Engineer: What is the starting design, and how does it sit? The target is an AfsR/SARP family transcriptional regulator from Coprococcus comes, possibly one domain of it, and the binder is a 73-residue minibinder.

Target: MSDHLPVLKVRLFGGFSASYGEIPVSFGRNTTTKAMKLLQILLYHGDTGISRDKLLDELYGREELADAANNLRVTAHRLKKIIVDAGLPSHDYINIKKGIYRWDAPMPTEVDAHQFKVLSKDVQTCTDKVKSWHFLRRSV

Starting binder: NELERIADRHERIVKRLIREAKDKEIKRLLKKLLDQVYVAMEIESEVMKRIVLRGIRRSIELLAEAVEITNNS

Predicted structure:
């Protein structure tokens, strides 16, 4: 039964939107800009996750926020509630272990950023092969 | 703005690498990467645009090195 939960489909590009199965999901009209940015960053990184330091950089970047770490903690707690209140199954969607923030959902989550990750992986694989061949020639 | 300048620089570099690359697979990847630069230019979210452009920059760095190696072998 739980193995067949509807897919959460997320669009990050061309405007943020999501659907659970065929039902649109709204994260609320009053959700703060920082909470929505945090959600998008977590969805982009998916189950691989992102370190706290890198997340602070991506979320706050060039902003000089005196207490960015606390702002992140508060925002993450608010976001956990916002996700469930949007009508998704009750679950702790933001997993934080050993300083890594992960999207941790009970349903399959599809994100339109997948092609960027696939190409990045293909580039790494190809260039690793090129470097390996080059290294063997020089070493022999 | 800053992100637009970064995307423009990425486009110029990738186009140059496409012209220079002799290896067929590297050239194919560079062409796909150029398409992603154009997709990134249309991203409205500043946060998402920055993340994507950083990933593209890393791919450019890797492919530029690969072009040098394969062109000189």
């Amino acid at each position: 039964m739980s193995d067949h939960l509807p897919v959460l489909k997320v669009r990050l590009f061309g405007g943020f939107s999501a659907s659970y199965g065929e039902i649109p999901v709204s994260f609320g009209r009053n959700t703060t800009t920082k909470a929505m940015k945090l959600l998008q960053i977590l969805l982009y990184h998916g189950d691989t996750g992102i370190s706290r330091d890198k997340l602070l950089d991506e979320l706050y970047g060039r902003e000089e926020l005196a207490d960015a770490a606390n702002n992140l903690r508060v925002t993450a707690h608010r976001l956990k509630k916002i996700i469930v209140d949007a009508g998704l199954p009750s679950h702790d969607y933001i997993n934080i272990k050993k300083g890594i923030y992960r999207w941790d959902a009970p349903m399959p989550t599809e994100v339109d950023a997948h092609q960027f990750k696939v190409l990045s992986k293909d580039v790494q694989t190809c260039t690793d092969k090129v470097k390996s061949w080059h290294f063997l020639r020089r070493s022999v | 703005n800053e992100l637009e300048r970064i995307a423009d620089r990425h486009e110029r570099i990738v186009k140059r690498l496409i012209r220079e690359a002799k290896d067929k697979e590297i050239k194919r990847l560079l062409k796909k990467l150029l398409d992603q630069v154009y997709v990134a230019m249309e991203i409205e979210s500043e946060v998402m645009k920055r993340i994507v452009l950083r990933g593209i920059r890393r791919s450019i760095e890797l492919l530029a090195e690969a072009v040098e190696i394969t062109n000189n072998s």

Analyst: The binder lies against the target mainly through helices 2 and 3. They follow the target's helical surface from Gln115 to His134, while the connecting loop and early helix 3 meet its Leu12, Phe13, Ile41 and Tyr44. All structures and effects on binding here are a model's predictions, not measurements. Each step is compared with the reference, the best design so far.

Engineer: What does I43Y do, in the binder's loop?

Analyst: Predicted affinity falls. Isoleucine rests on the target's Phe13, and tyrosine also reaches Leu12, Ala113 and Phe116. The added contact brings no benefit, perhaps because the ring crowds this corner.

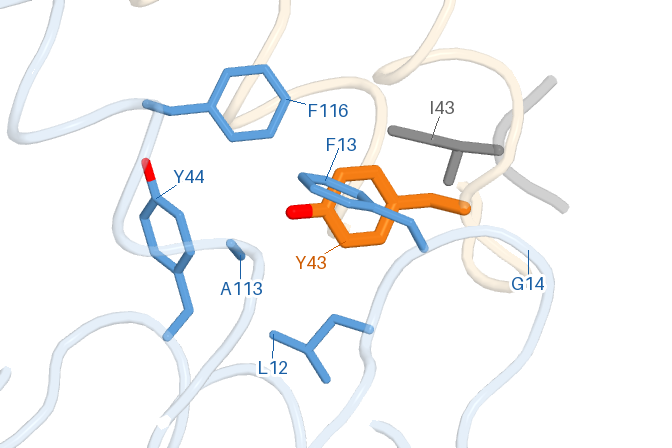
I43Y near the target's Leu12, Phe13 and Phe116, with the old side chain gray, the new one orange and target residues blue. Throughout, dashed lines are the polar contacts of just the one model drawn; the discussion ignores those that don't recur across predictions.

Engineer: And I69Y, near the end of helix 3?

Analyst: Predicted affinity is about the same. Tyrosine keeps isoleucine's contacts with the target's Val130 and His134 and adds Lys131. There seems to be room for a ring, but no reward.

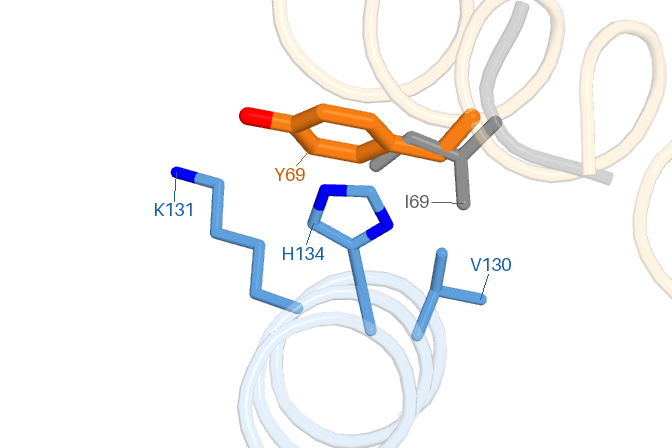
I69Y beside the target's Val130, Lys131 and His134.

Engineer: What about E25W, in helix 2?

Analyst: It leaves predicted affinity essentially unchanged. Glutamate only grazes the target's Cys126, and tryptophan finds no lasting partner, so its large hydrophobic face goes unused.

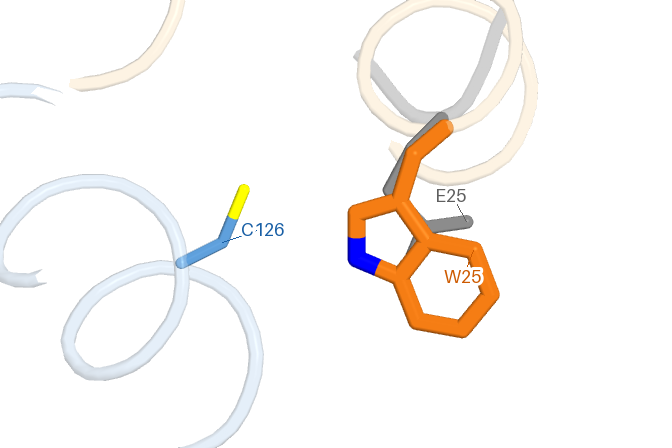
E25W with the target's Cys126.

Engineer: Further along that helix, what comes of K32N?

Analyst: Predicted affinity holds level. Lysine and asparagine both lean on the target's Leu119, suggesting that neither length nor positive charge is essential here.

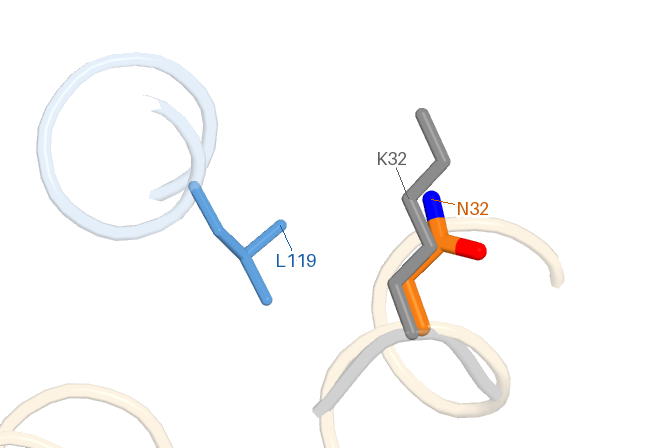
K32N beside the target's Leu119.

Engineer: How does L63K fare, in helix 3?

Analyst: Predicted affinity falls sharply. Leucine sits against the target's Val123, whereas the lysine variant cannot be placed reliably. A charge is probably costly where a nonpolar side chain fits closely.

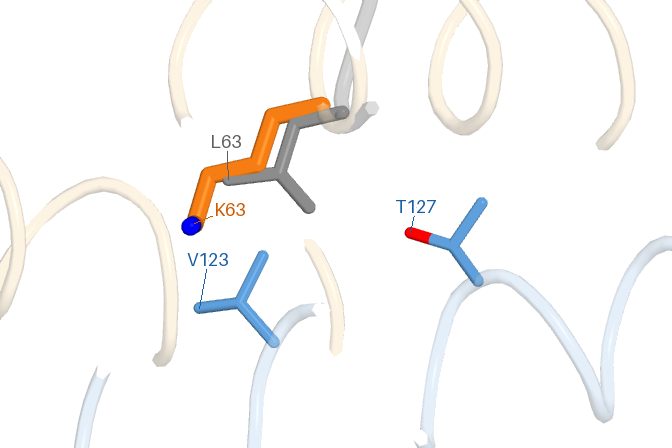
L63K with the target's Val123 and Thr127.

Engineer: And L63F at the same position?

Analyst: Again, a steep fall in predicted affinity. Phenylalanine still meets the target's Val123, but the binder's Ser59 loses its contact there. Hydrophobicity alone seems insufficient: leucine's size and shape probably matter too.

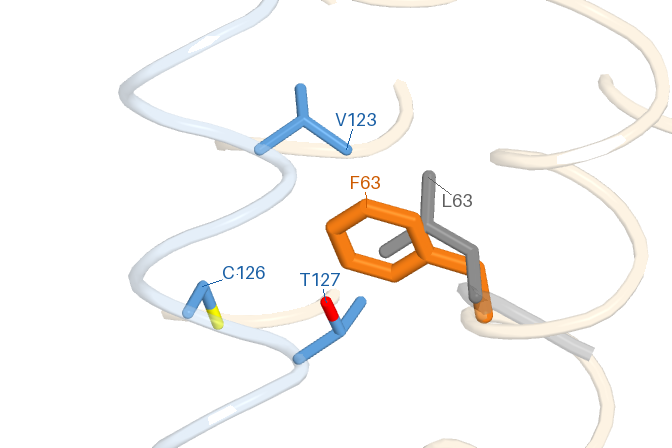
L63F near the target's Val123, Cys126 and Thr127.

Engineer: What happens with E25F, V47E, L63W and I69T together?

Analyst: Predicted affinity falls a long way, and the binder's placement becomes uncertain. Glutamate replaces a valine that lay against the target's Lys37 and Ile41, and tryptophan puts more bulk where leucine met Val123. Either could hurt, but the four changes cannot be separated.

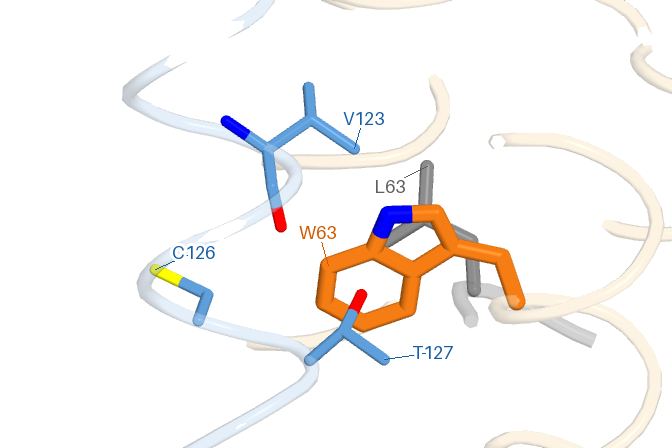
L63W with the target's Val123, Cys126 and Thr127.

Engineer: What does T70S do, late in helix 3?

Analyst: Predicted affinity hardly moves. Without threonine's methyl group, serine only brushes the target's Val130, while the binder's Leu29 picks up the target's Asp122. That methyl looks dispensable.

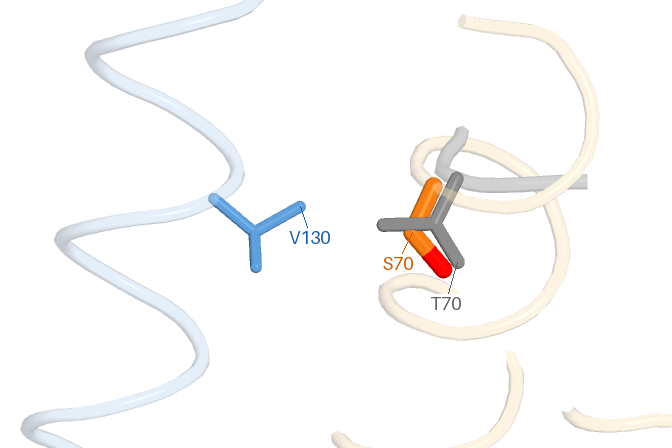
T70S beside the target's Val130.

Engineer: And I69R, next door?

Analyst: No real change in predicted affinity. Arginine keeps the contacts with the target's Val130 and His134 and adds a backbone hydrogen bond to the latter. Salt bridges from the binder's Glu2 and Glu65 to the target's Arg62 and Lys131 disappear, so gains and losses may cancel.

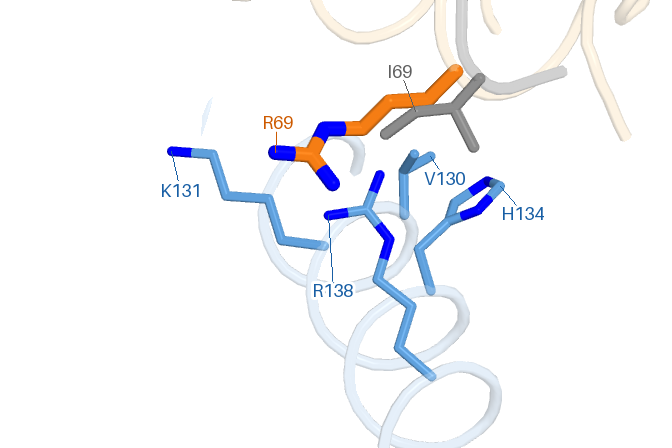
I69R near the target's Val130, Lys131, His134 and Arg138.

Engineer: How about I51Y, earlier in helix 3?

Analyst: This lowers predicted affinity. Isoleucine nestles among the target's Ile41, Tyr44 and Glu58. Tyrosine trades Ile41 for His45, and salt bridges to the target's Asp57 and Arg62 are lost. The compact branched side chain probably fits better.

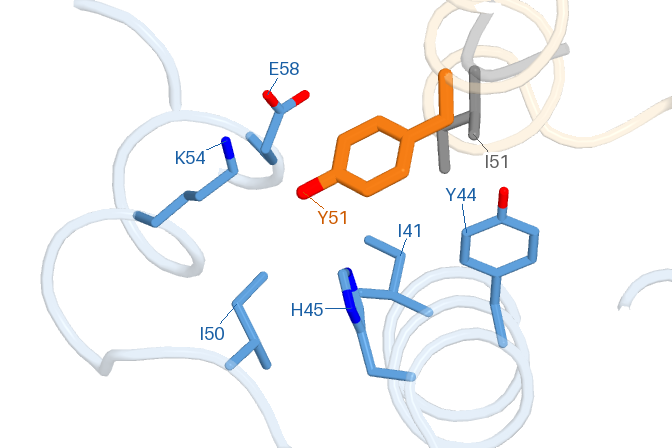
I51Y among the target's Ile41, Tyr44, His45 and Glu58.

Engineer: What follows from L29E, Q36P, S59P and A66G together?

Analyst: Predicted affinity falls drastically, with no dependable binding arrangement. The binder's Gln36 had hydrogen-bonded to the backbone of the target's Gln115, Ser59 had met Val123, and Leu29 had met Cys126. Prolines and glycine tend to destabilize helices, so both contacting helices may suffer, though no single change can be blamed.

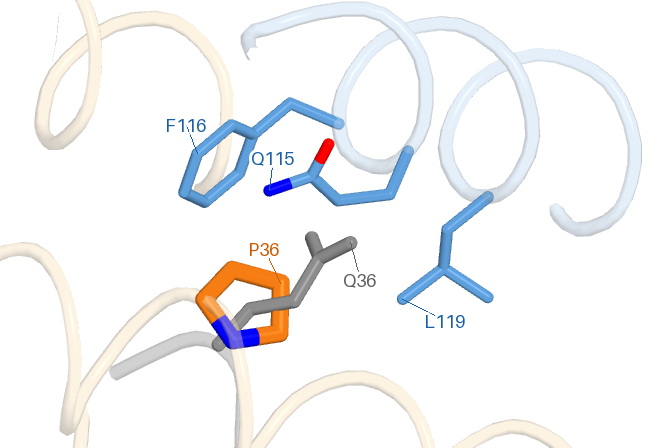
Q36P, with the variant laid onto the earlier design's pose, near the target's Gln115, Phe116 and Leu119.

Engineer: Back in the loop, what does I43T do?

Analyst: Predicted affinity rises, and this becomes the reference. Threonine keeps isoleucine's contact with the target's Phe13. The binder's Val39 now reaches Phe13 too, and its Leu29 reaches Asp122. Its Glu2 salt bridge goes, as does a potentially repulsive pairing of its Arg50 with the target's Arg62. Given tyrosine's result, a smaller side chain may let the loop settle better.

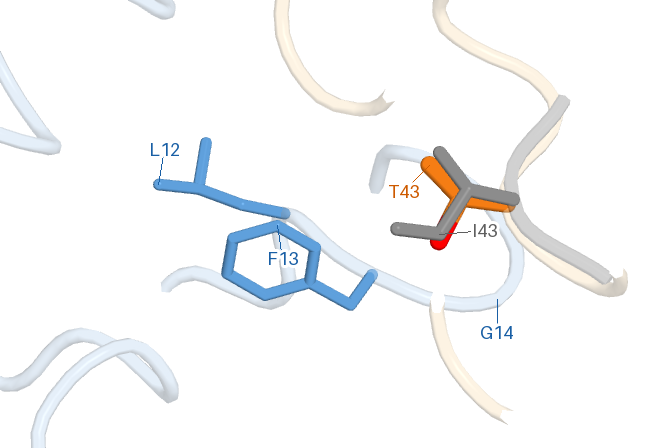
I43T near the target's Leu12, Phe13 and Gly14.

Engineer: With Thr43 in place, what about L29A in helix 2?

Analyst: Predicted affinity falls. Leucine spans the target's Asp122, Val123 and Cys126, while alanine merely skims Leu119. The binder's Glu25 takes up contact with Cys126, but apparently cannot replace the lost hydrophobic packing.

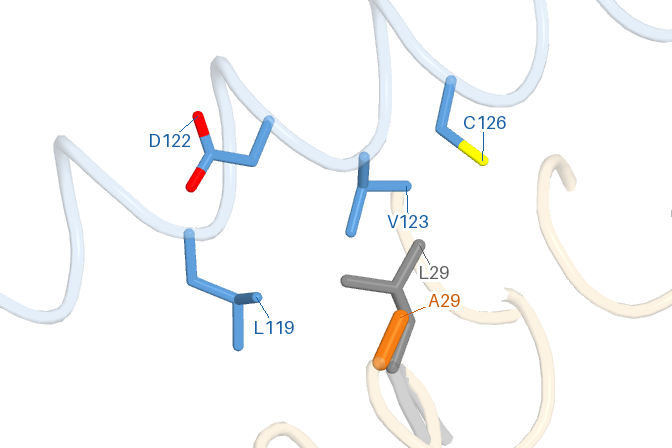
L29A with the target's Leu119, Asp122, Val123 and Cys126.

Engineer: And the combination E42Y, S59V, L62H and S73L?

Analyst: Together they bring a fall in predicted affinity. Val59 extends serine's contact with the target's Val123 to Phe116 and Ser120. His62 gives up leucine's contact with Val123 and hydrogen-bonds to the target's Gln124. The binder's Tyr42 and Leu73 make only glancing contacts, and its Gln36 loses its hydrogen bond and the target's Leu119. Lost packing may outweigh the gains, but no change is isolated.

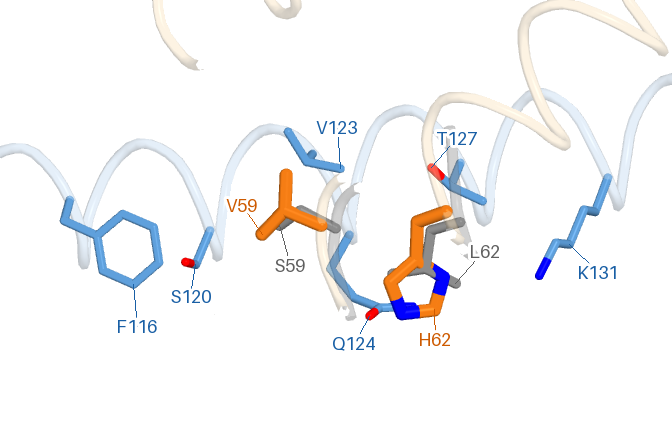
L62H and S59V near the target's Phe116, Ser120, Val123, Gln124 and Thr127.

Engineer: What does Q36F do, in helix 2?

Analyst: Predicted affinity rises, so Phe36 joins Thr43 in the reference. Glutamine's hydrogen bond to the backbone of the target's Gln115 goes, but the ring lies against Gln115, Phe116 and Leu119. This largely nonpolar patch plausibly prefers an aromatic partner. The binder's Ile56 also reaches Phe116 as its Val39 lets go, and its Glu44 gains a backbone hydrogen bond with the target's Gly14.

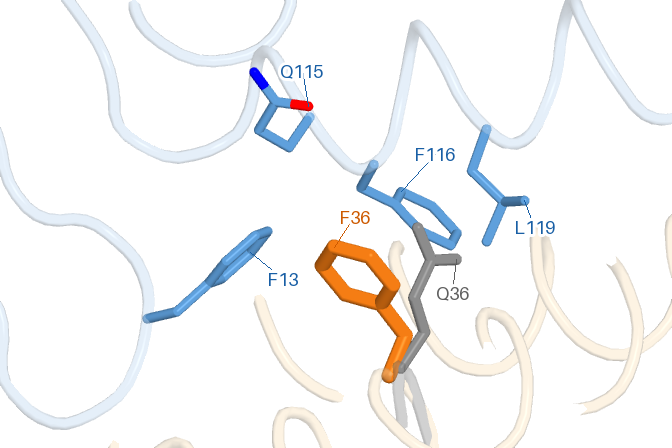
Q36F among the target's Phe13, Gln115, Phe116 and Leu119.

Engineer: How do T43I, R50Y, V52E and L62E fare together?

Analyst: Predicted affinity falls heavily. Glu52 abandons valine's contacts with the target's Phe13 and Phe116 for a hydrogen bond to Tyr44. Glu62 exchanges leucine's contacts with Val123, Gln124 and Thr127 for a salt bridge to the target's Lys131. The binder's Tyr50 reaches the target's Arg62, and Ile43 undoes an earlier gain. Charging two hydrophobic positions is a likely cost, though individual shares are unknown.

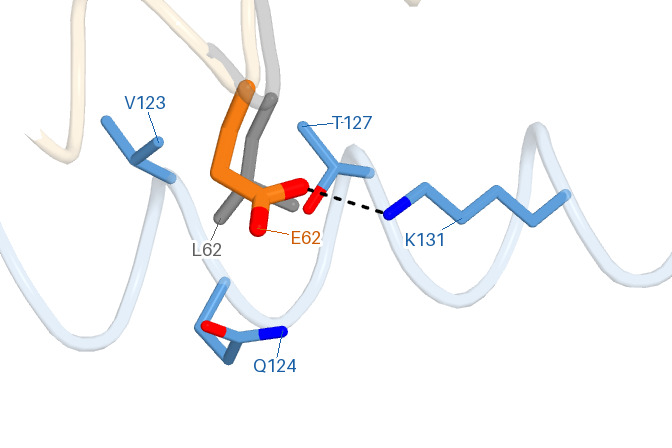
L62E with the target's Val123, Gln124, Thr127 and Lys131.

Engineer: And R57K, in helix 3?

Analyst: Predicted affinity stays about where it was. Neither side chain engages the target consistently, and the positive charge is preserved.

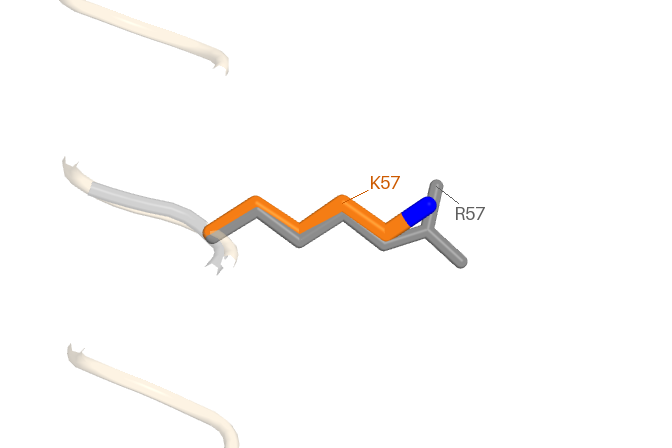
R57K, with no target residue close enough to be drawn.

Engineer: What about G55I, in the same helix?

Analyst: There is a fall in predicted affinity. Glycine lies just within reach of the target's Phe116, and isoleucine only brushes Tyr44 and Ser120. Despite some new contacts around the loop, the binder's Ile56 loses the target's Phe116, its Leu62 loses Gln124, and its Arg54 loses the salt bridge to Asp57. Added bulk may keep helix 3 from lying close.

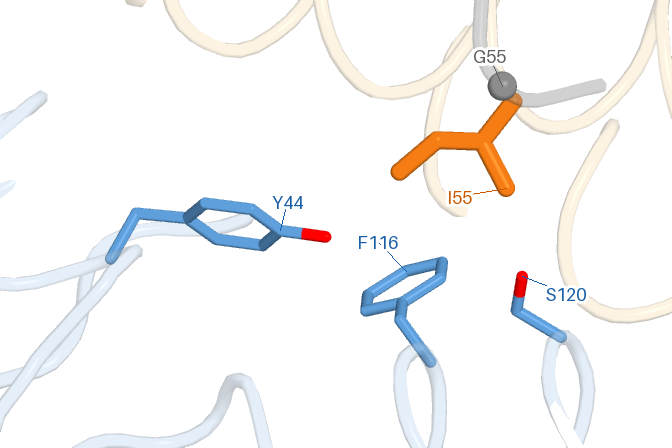
G55I near the target's Tyr44, Phe116 and Ser120.

Engineer: What comes of E2R, V39A, M48I and E61R together?

Analyst: Predicted affinity rises, making this the reference. Ala39 keeps valine's contact with the target's Phe13, which the binder's Phe36 now reaches as well. Ile48 retains methionine's contacts with the target's Leu12 and Gln40 but drops Ile41 and Tyr44. The binder's Arg50 gains a salt bridge and hydrogen bond to the target's Glu58, while its Arg54 loses Asp57. Positions 2 and 61 form no persistent contacts before or after. Smaller side chains may ease the fit, but the credit belongs to the set.

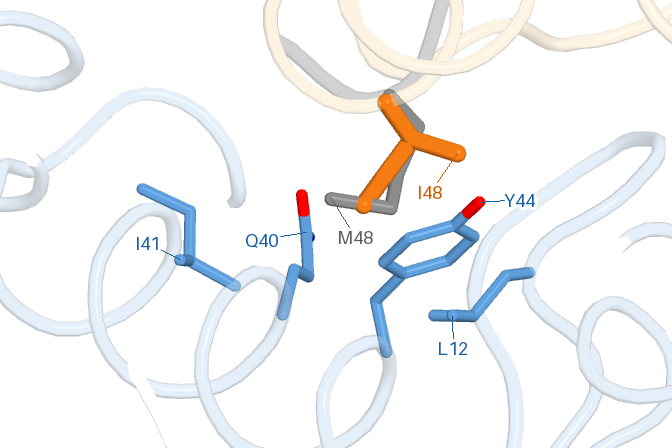
M48I near the target's Leu12, Gln40, Ile41 and Tyr44.

Engineer: Which design is best overall?

Analyst: That one, carrying E2R, Q36F, V39A, I43T, M48I and E61R. Its predicted affinity is far above the starting design's, and its interface is modelled with confidence.

Final binder: NRLERIADRHERIVKRLIREAKDKEIKRLLKKLLDFVYAAMETESEVIKRIVLRGIRRSIRLLAEAVEITNNS

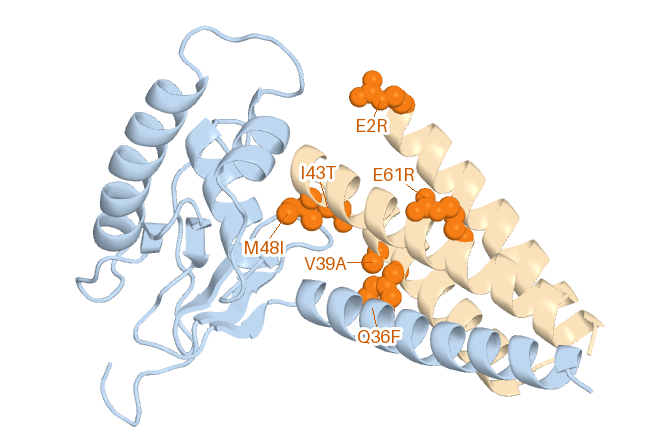
The final complex, with the target pale blue, the binder pale orange and side chains that differ from the start as orange spheres.

Engineer: So what does this target want from a binder?

Analyst: The predictions favor closely fitted hydrophobic side chains on two intact helices. Binder position 36 suits an aromatic ring against the target's Phe13, Phe116 and Leu119. Leucines at 29 and 63 cover the target's Val123, isoleucine at 51 fits beside its Tyr44, and threonine at 43 and glycine at 55 do better than the bulkier residues tried.

The best design also keeps the binder's Val47, Val52 and Leu62 nonpolar, and pairs its Arg50 and Arg54 with the target's Glu58, though no step tests these alone. Binder positions 25, 32, 57, 69 and 70 tolerate the single changes tried.

The predictions argue against charge or a ring at 63, tyrosine at 43 or 51, and shortening Leu29. Less directly, they discourage helix-breaking residues and giving up hydrophobic packing for a hydrogen bond or salt bridge.